Binder mutations at the surface of a winged helix-turn-helix domain

The surface covered by the binder comprised a helical face of the target, the adjoining strands and a segment near the amino terminus. The target was a winged helix-turn-helix domain-containing protein from Acidobacteriota, and the binder a helical minibinder of 91 residues. All structures were predicted, and changes in binding were judged by a computed score rather than by experiment.

Target sequence: MDAMATVEEIGTAAGIVWRFLRAEGPATLTSTERSVSLPRSLVSMALGWLAREGKLVVEIGERSVHYSVTD

Starting binder sequence: MSKEERIYEKAFEKIEEKAEEVDSELLKIAYYNFWGSLLLDGLGGPDKAIEKVKEFWEKVAGKSPELKEEFEEVIEALEEIAKEILEELKQ

Each design introduced mutations into the parent sequence, the best binder up to that point, and was compared with it.

The first design changed phenylalanine 12 to tyrosine in helix 1, and valine 60 to leucine and lysine 63 to glutamine in helix 3. It outperformed the starting sequence in silico and became the parent. Tyr12 still lay against target Met4 and Met45, and Leu60 against target Val58. Gln63 kept the hydrogen bond to the Val58 backbone and added both a backbone bond and packing at target Ile60. An amide suits such backbone pairing, although no single mutation could be credited.

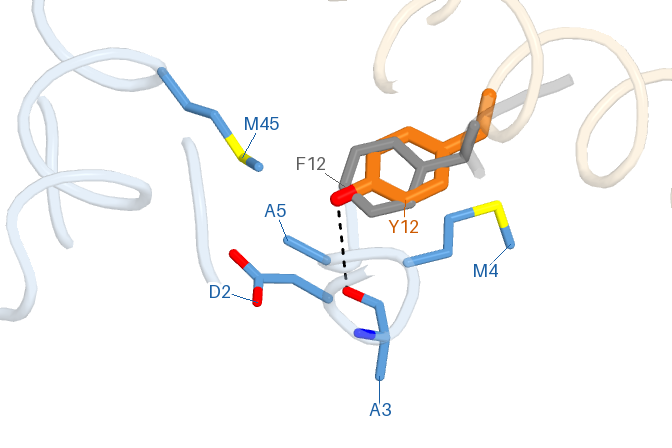
Phenylalanine 12 to tyrosine near target Met4 and Met45, with the old side chain gray, the new one orange and target residues blue. These views use one predicted model apiece and draw its polar contacts as dashes; the text counts only contacts that most of the models share.

Glutamate 25 to aspartate and tryptophan 35 to phenylalanine, both in helix 2, were combined with glutamine 63 to lysine. The design was far inferior by the score. Asp25 exchanged its contacts with target Tyr67 for a salt bridge to target Arg40, and Phe35 reached target Met45 as well as Met4. Lys63 made neither backbone hydrogen bond, a plausible source of the loss.

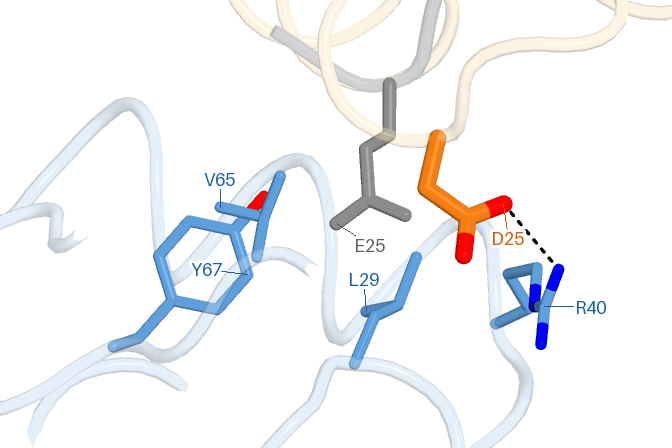
Glutamate 25 to aspartate, with target Leu29, Arg40 and Tyr67.

Tryptophan 35 to tyrosine, with lysine 52 to arginine in helix 3, underperformed greatly in silico. The ring at position 35 moved from target Met4 to Ile10. The binder's new arginine pressed against target Arg52, possibly aggravating an existing repulsion between positive charges.

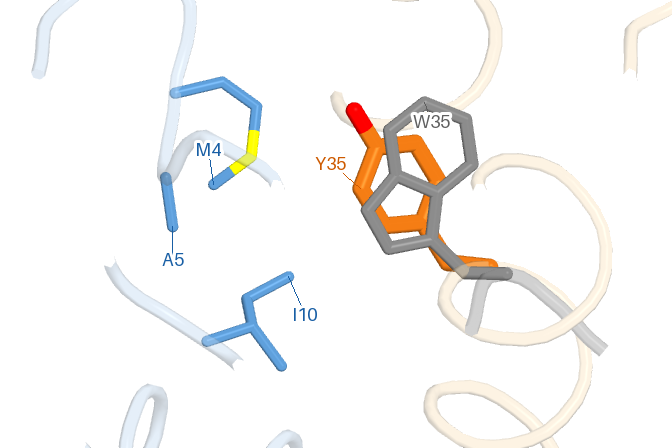
Tryptophan 35 to tyrosine, with target Met4 and Ile10.

Leucine 40 to lysine, in helix 2, was superior by the score and was carried forward. Both side chains rested against target Trp49 and Arg52, so the contacts did not explain the gain. Lysine's long hydrocarbon stem can preserve such packing while leaving its charged tip in water.

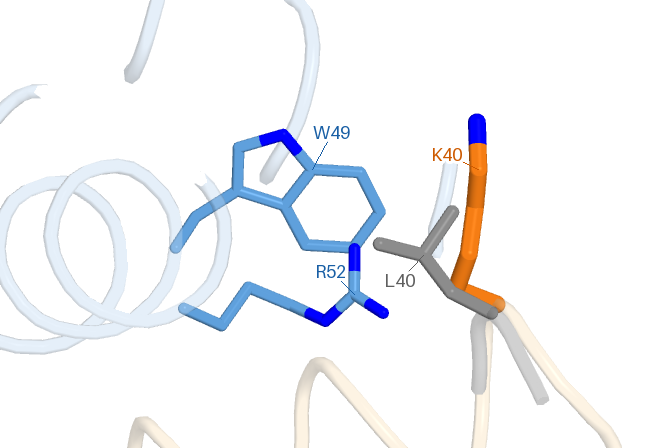
Leucine 40 to lysine beside target Trp49 and Arg52.

Tyrosine 8 to leucine in helix 1 and tyrosine 32 to glycine in helix 2 together gave a far inferior score. Leu8 lost hold of target Met4, and Gly32 could not replace the ring that had covered target Ser44 and Met45. Gln63 also lost its backbone bonds. Both the missing aromatic surface and glycine's tendency to weaken helices may have contributed.

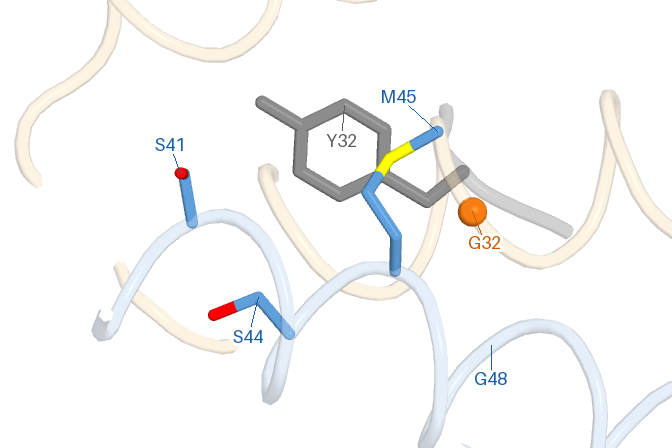
Tyrosine 32 to glycine, with target Ser44, Met45 and Gly48.

Glutamate 25 to aspartate, made alone, performed about as well as the parent in silico and was not retained. The shorter acid stayed against target Leu29 and traded a hydrogen bond with target Tyr67 for a salt bridge with target Arg40, apparently an even exchange. This suggested that its two companions had caused the second design's loss.

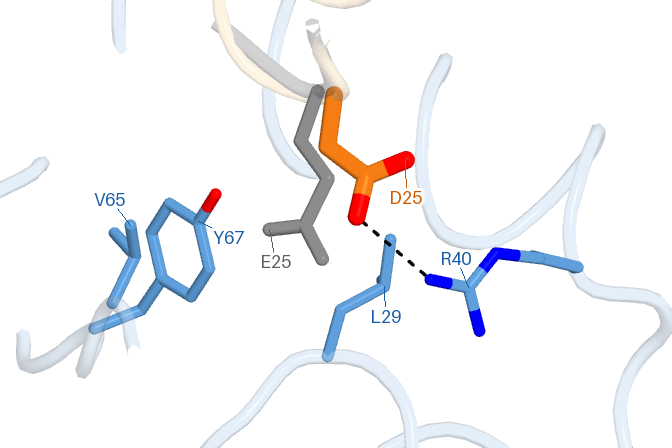
Glutamate 25 to aspartate among target Leu29, Arg40, Val65 and Tyr67.

With glutamate 25 to proline and glutamine 63 to methionine, the design fell far below the parent by the score. Pro25 still met target Leu29 but could not hydrogen-bond to target Tyr67. Met63 only grazed target Ile60 and made no backbone bonds, so two polar attachments disappeared at once.

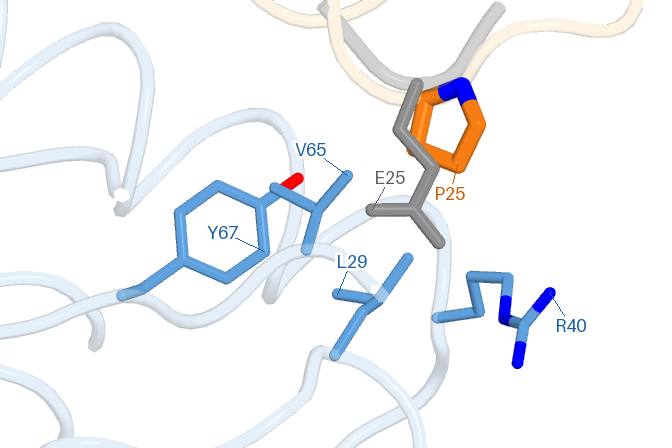
Glutamate 25 to proline near target Leu29 and Tyr67.

Tryptophan 35 to tyrosine, glycine 36 to valine in helix 2 and proline 46 to alanine in helix 3 left the score essentially unchanged, and the parent was kept. Tyr35 gave up target Met4 and the Ala5 backbone for Ile10. Val36 reached target Ile10 and Trp49, where glycine had offered almost nothing, while position 46 remained off the interface. Binder Lys40 gained a salt bridge to target Glu53. Gains and losses may have cancelled.

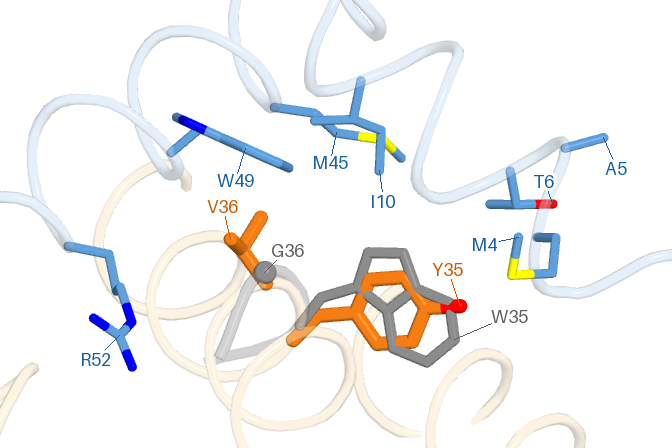
Tryptophan 35 to tyrosine and glycine 36 to valine, with target Met4, Ile10 and Trp49.

Tyrosine 12 to isoleucine underperformed in silico. Tyrosine had spanned target Met4 and Met45, whereas the shorter, branched isoleucine made no lasting target contact. Methionine associates well with aromatic rings, and this site seemed to reward a side chain with tyrosine's reach.

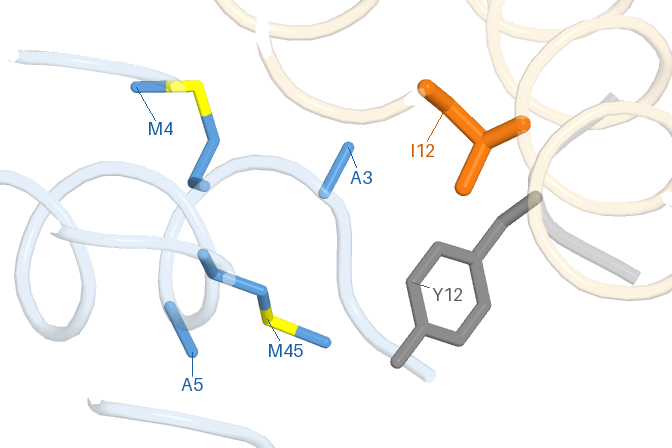
Tyrosine 12 to isoleucine near target Met4 and Met45.

Leucine 60 to tyrosine proved far inferior by the score. The ring kept contact with target Val58 and added a hydrogen bond to the target Leu56 backbone, but binder Gln63 lost its backbone bonds and its contact with target Ile60. The extra bulk probably displaced helix 3 from the strand.

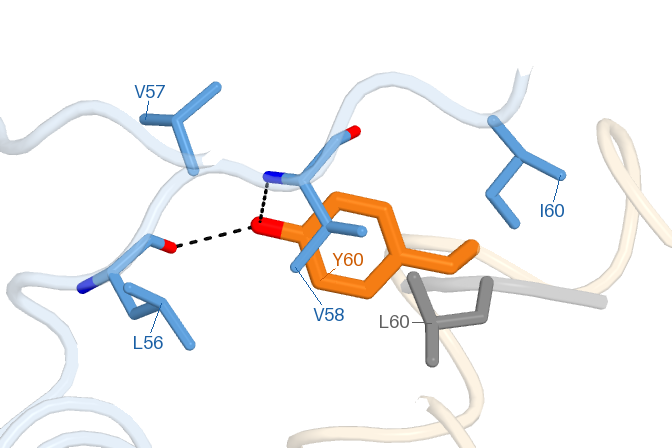
Leucine 60 to tyrosine beside target Leu56, Val58 and Ile60.

Aspartate 41 to glycine, in helix 2, underperformed by a wide margin in silico. The salt bridge to target Arg52 vanished, along with binder Ser37's hydrogen bond to the same arginine. The acid likely mattered as a counter-charge, especially with binder Lys40 nearby, though glycine may also have loosened the helix.

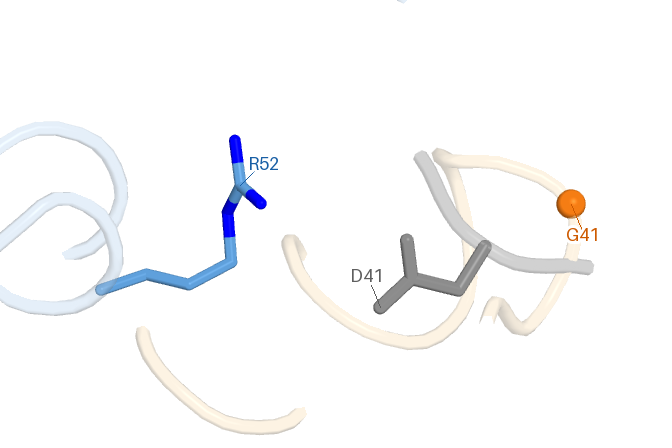
Aspartate 41 to glycine opposite target Arg52.

Tyrosine 8 to phenylalanine and glutamate 16 to tyrosine, both in helix 1, accompanied glutamine 63 to asparagine. The result was far inferior by the score. Phe8 left target Met4, while Tyr16 turned a marginal contact into packing with target Ala3 and Met45 and a bond to the Asp2 backbone. Asn63 still touched target Ile60 but, one carbon shorter than glutamine, missed both backbone bonds. The new contacts apparently did not compensate.

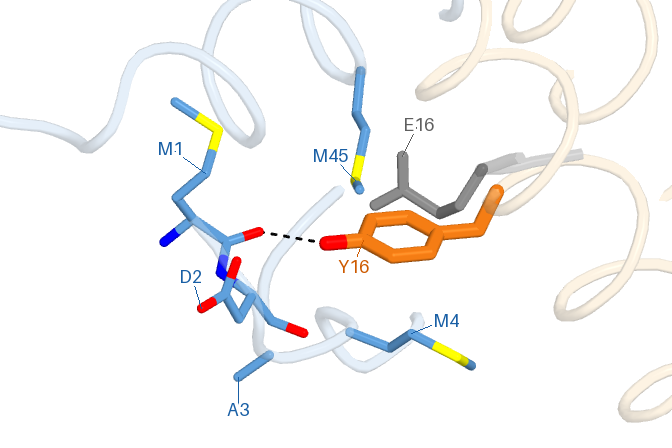
Glutamate 16 to tyrosine, with target Asp2, Ala3 and Met45.

Phenylalanine 56 to leucine in helix 3, paired with glutamine 63 to leucine, underperformed sharply in silico. Binder Leu56 preserved the contact with target Ala51, and Leu63 lay against target Val58 and Ile60 without hydrogen-bonding to them. Nonpolar contact seemed a poor substitute for the amide, although the lost ring could also have mattered.

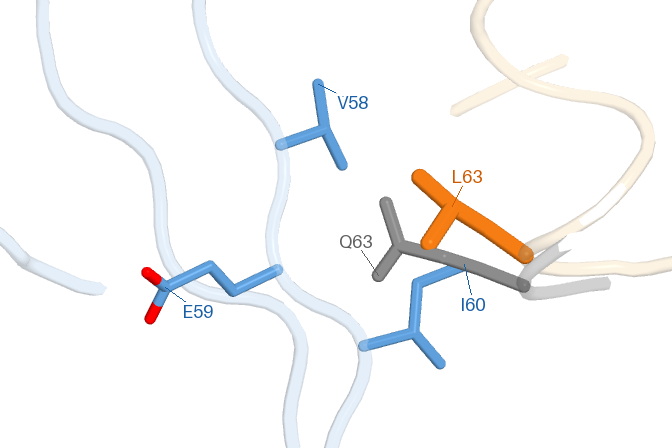
Glutamine 63 to leucine beside target Val58 and Ile60.

Glutamate 25 to aspartate with glycine 36 to valine outperformed the parent in silico, and both mutations were carried forward. Asp25 again swapped target Tyr67 for Arg40. Val36 settled against target Trp49, which glycine had only skimmed, and binder Lys40 paired with target Glu53. Because aspartate alone had been neutral, the gain probably came from valine covering the tryptophan, by itself or in concert with Asp25.

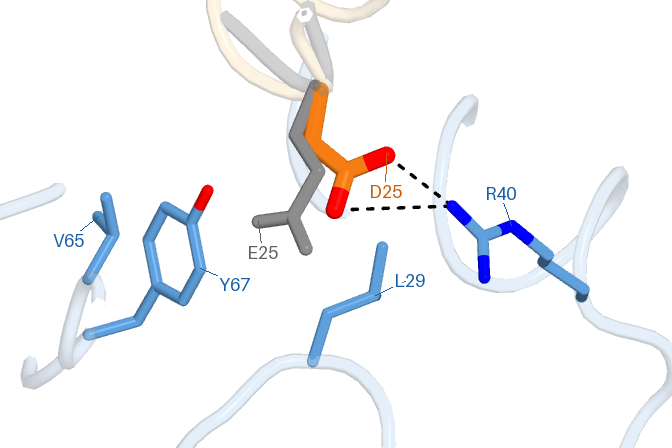
Glutamate 25 to aspartate, with target Leu29, Arg40 and Tyr67.

Aspartate 41 to lysine, phenylalanine 56 to leucine and, also in helix 3, lysine 59 to asparagine yielded a far inferior score. Lys41 could not maintain the salt bridge to target Arg52, binder Leu56 scarcely reached target Ala51, and Asn59 lost the hydrogen bond to the target Gly54 backbone. The charge reversal was a likely contributor, given the earlier result with glycine.

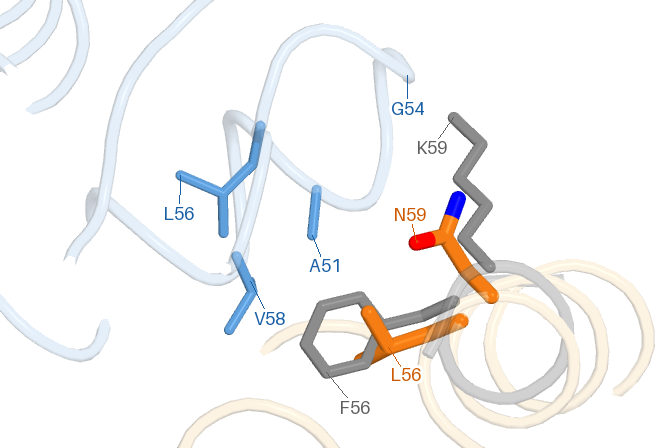
Phenylalanine 56 to leucine and lysine 59 to asparagine near target Ala51 and Gly54.

Tryptophan 35 to lysine and valine 36 to methionine underperformed heavily in silico. Met36 retained target Trp49 and added Ile10, but Lys35 left target Met4 without finding another partner, and binder Tyr12 lost target Met45. A charged side chain probably suited this nonpolar patch poorly.

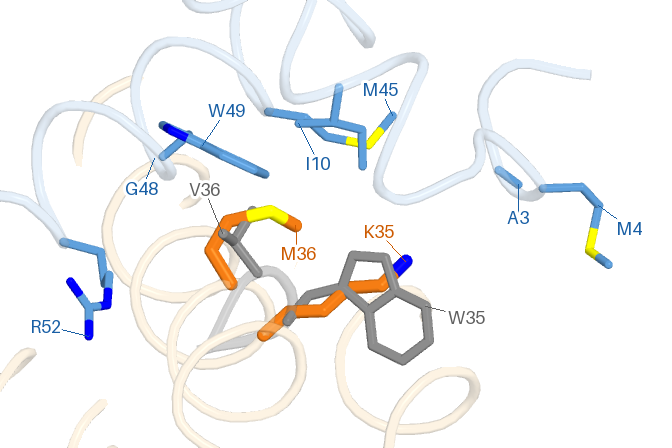
Valine 36 to methionine and tryptophan 35 to lysine, with target Met4, Ile10 and Trp49.

Isoleucine 29 to phenylalanine in helix 2, together with leucine 60 to glutamine, was much inferior by the score. Phe29 kept target Leu47 but exchanged Tyr67 for Gly48 and Leu56, while polar Gln60 only brushed target Val58 and Ile60. Binder Leu26 also lost target Val58 and Tyr67, suggesting that the hydrophobic fit against the strands had been disturbed.

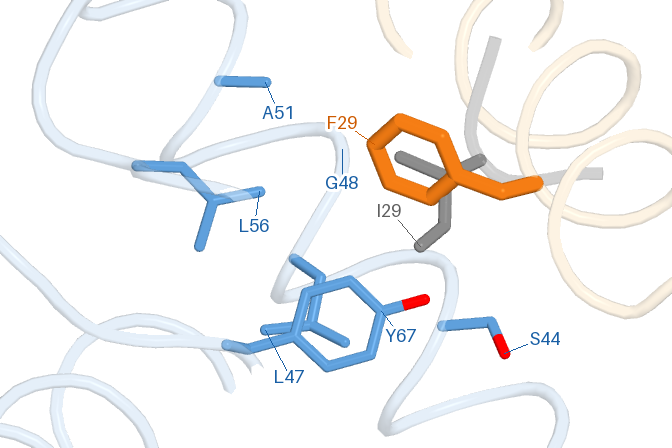
Isoleucine 29 to phenylalanine among target Leu47, Gly48, Leu56 and Tyr67.

Tyrosine 12 to phenylalanine, tyrosine 32 to phenylalanine and lysine 40 to proline underperformed the parent in silico. Phe32 preserved the contacts with target Ser44 and Met45. Phe12 drifted from target Met4 and Met45, although it had reached both in the starting design. Pro40 surrendered target Trp49, Arg52 and Glu53, and may also have distorted its helix.

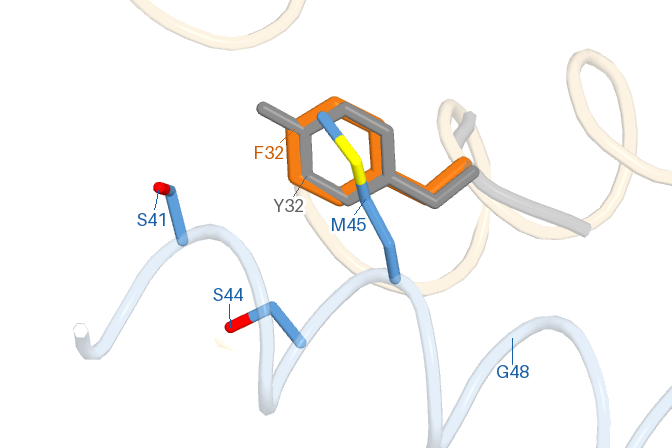
Tyrosine 32 to phenylalanine beside target Ser44 and Met45.

Lysine 40 to asparagine, lysine 59 to histidine and leucine 60 to isoleucine produced a design far inferior by the score. The original residues had engaged target Trp49, Arg52, Glu53, Gly54 and Val58. No reliable arrangement of the new complex was predicted, so contacts could not explain the loss.

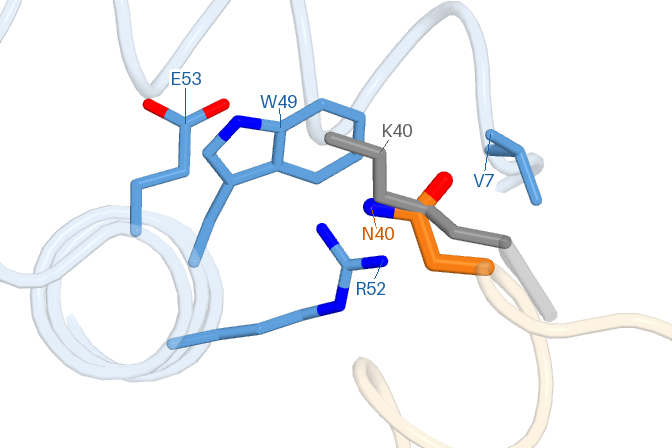
Lysine 40 to asparagine, with target Trp49, Arg52 and Glu53.

The best design overall was the fourteenth, which carried Tyr12, Asp25, Val36, Lys40, Leu60 and Gln63. It far outperformed the starting sequence in silico, and its interface was predicted with confidence.

Final binder sequence: MSKEERIYEKAYEKIEEKAEEVDSDLLKIAYYNFWVSLLKDGLGGPDKAIEKVKEFWEKLAGQSPELKEEFEEVIEALEEIAKEILEELKQ

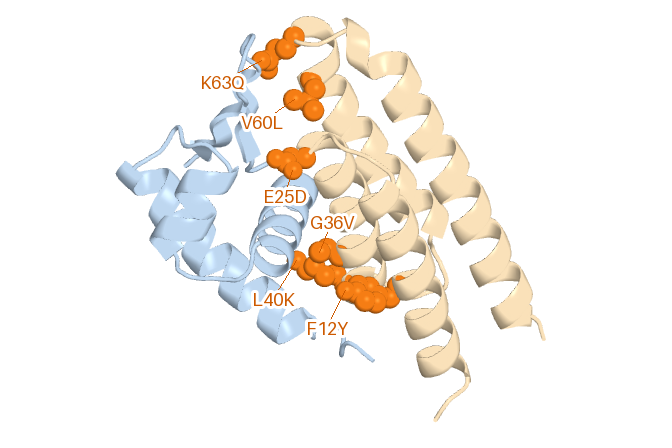
The final complex, with the target pale blue, the binder pale orange and side chains that differ from the start as orange spheres.

The predictions favored aromatic residues at binder positions 12, 32 and 35 over target Met4 and Met45, and valine at 36 and lysine at 40 against target Trp49. Binder Leu26, Ile29 and Leu60 supplied aliphatic packing against the target's strands, with Phe56 beside target Ala51. The favored polar groups were aspartate at 41 for target Arg52, either acid at 25, lysine at 59 for the target Gly54 backbone, and glutamine at 63 for the backbone of target Val58 and Ile60. Every design that replaced Gln63 fared far worse, though always with other mutations present. The clearest changes to avoid, each predicted to weaken binding on its own, were isoleucine at 12, a bulky ring at 60 and removal of the acidic side chain at 41.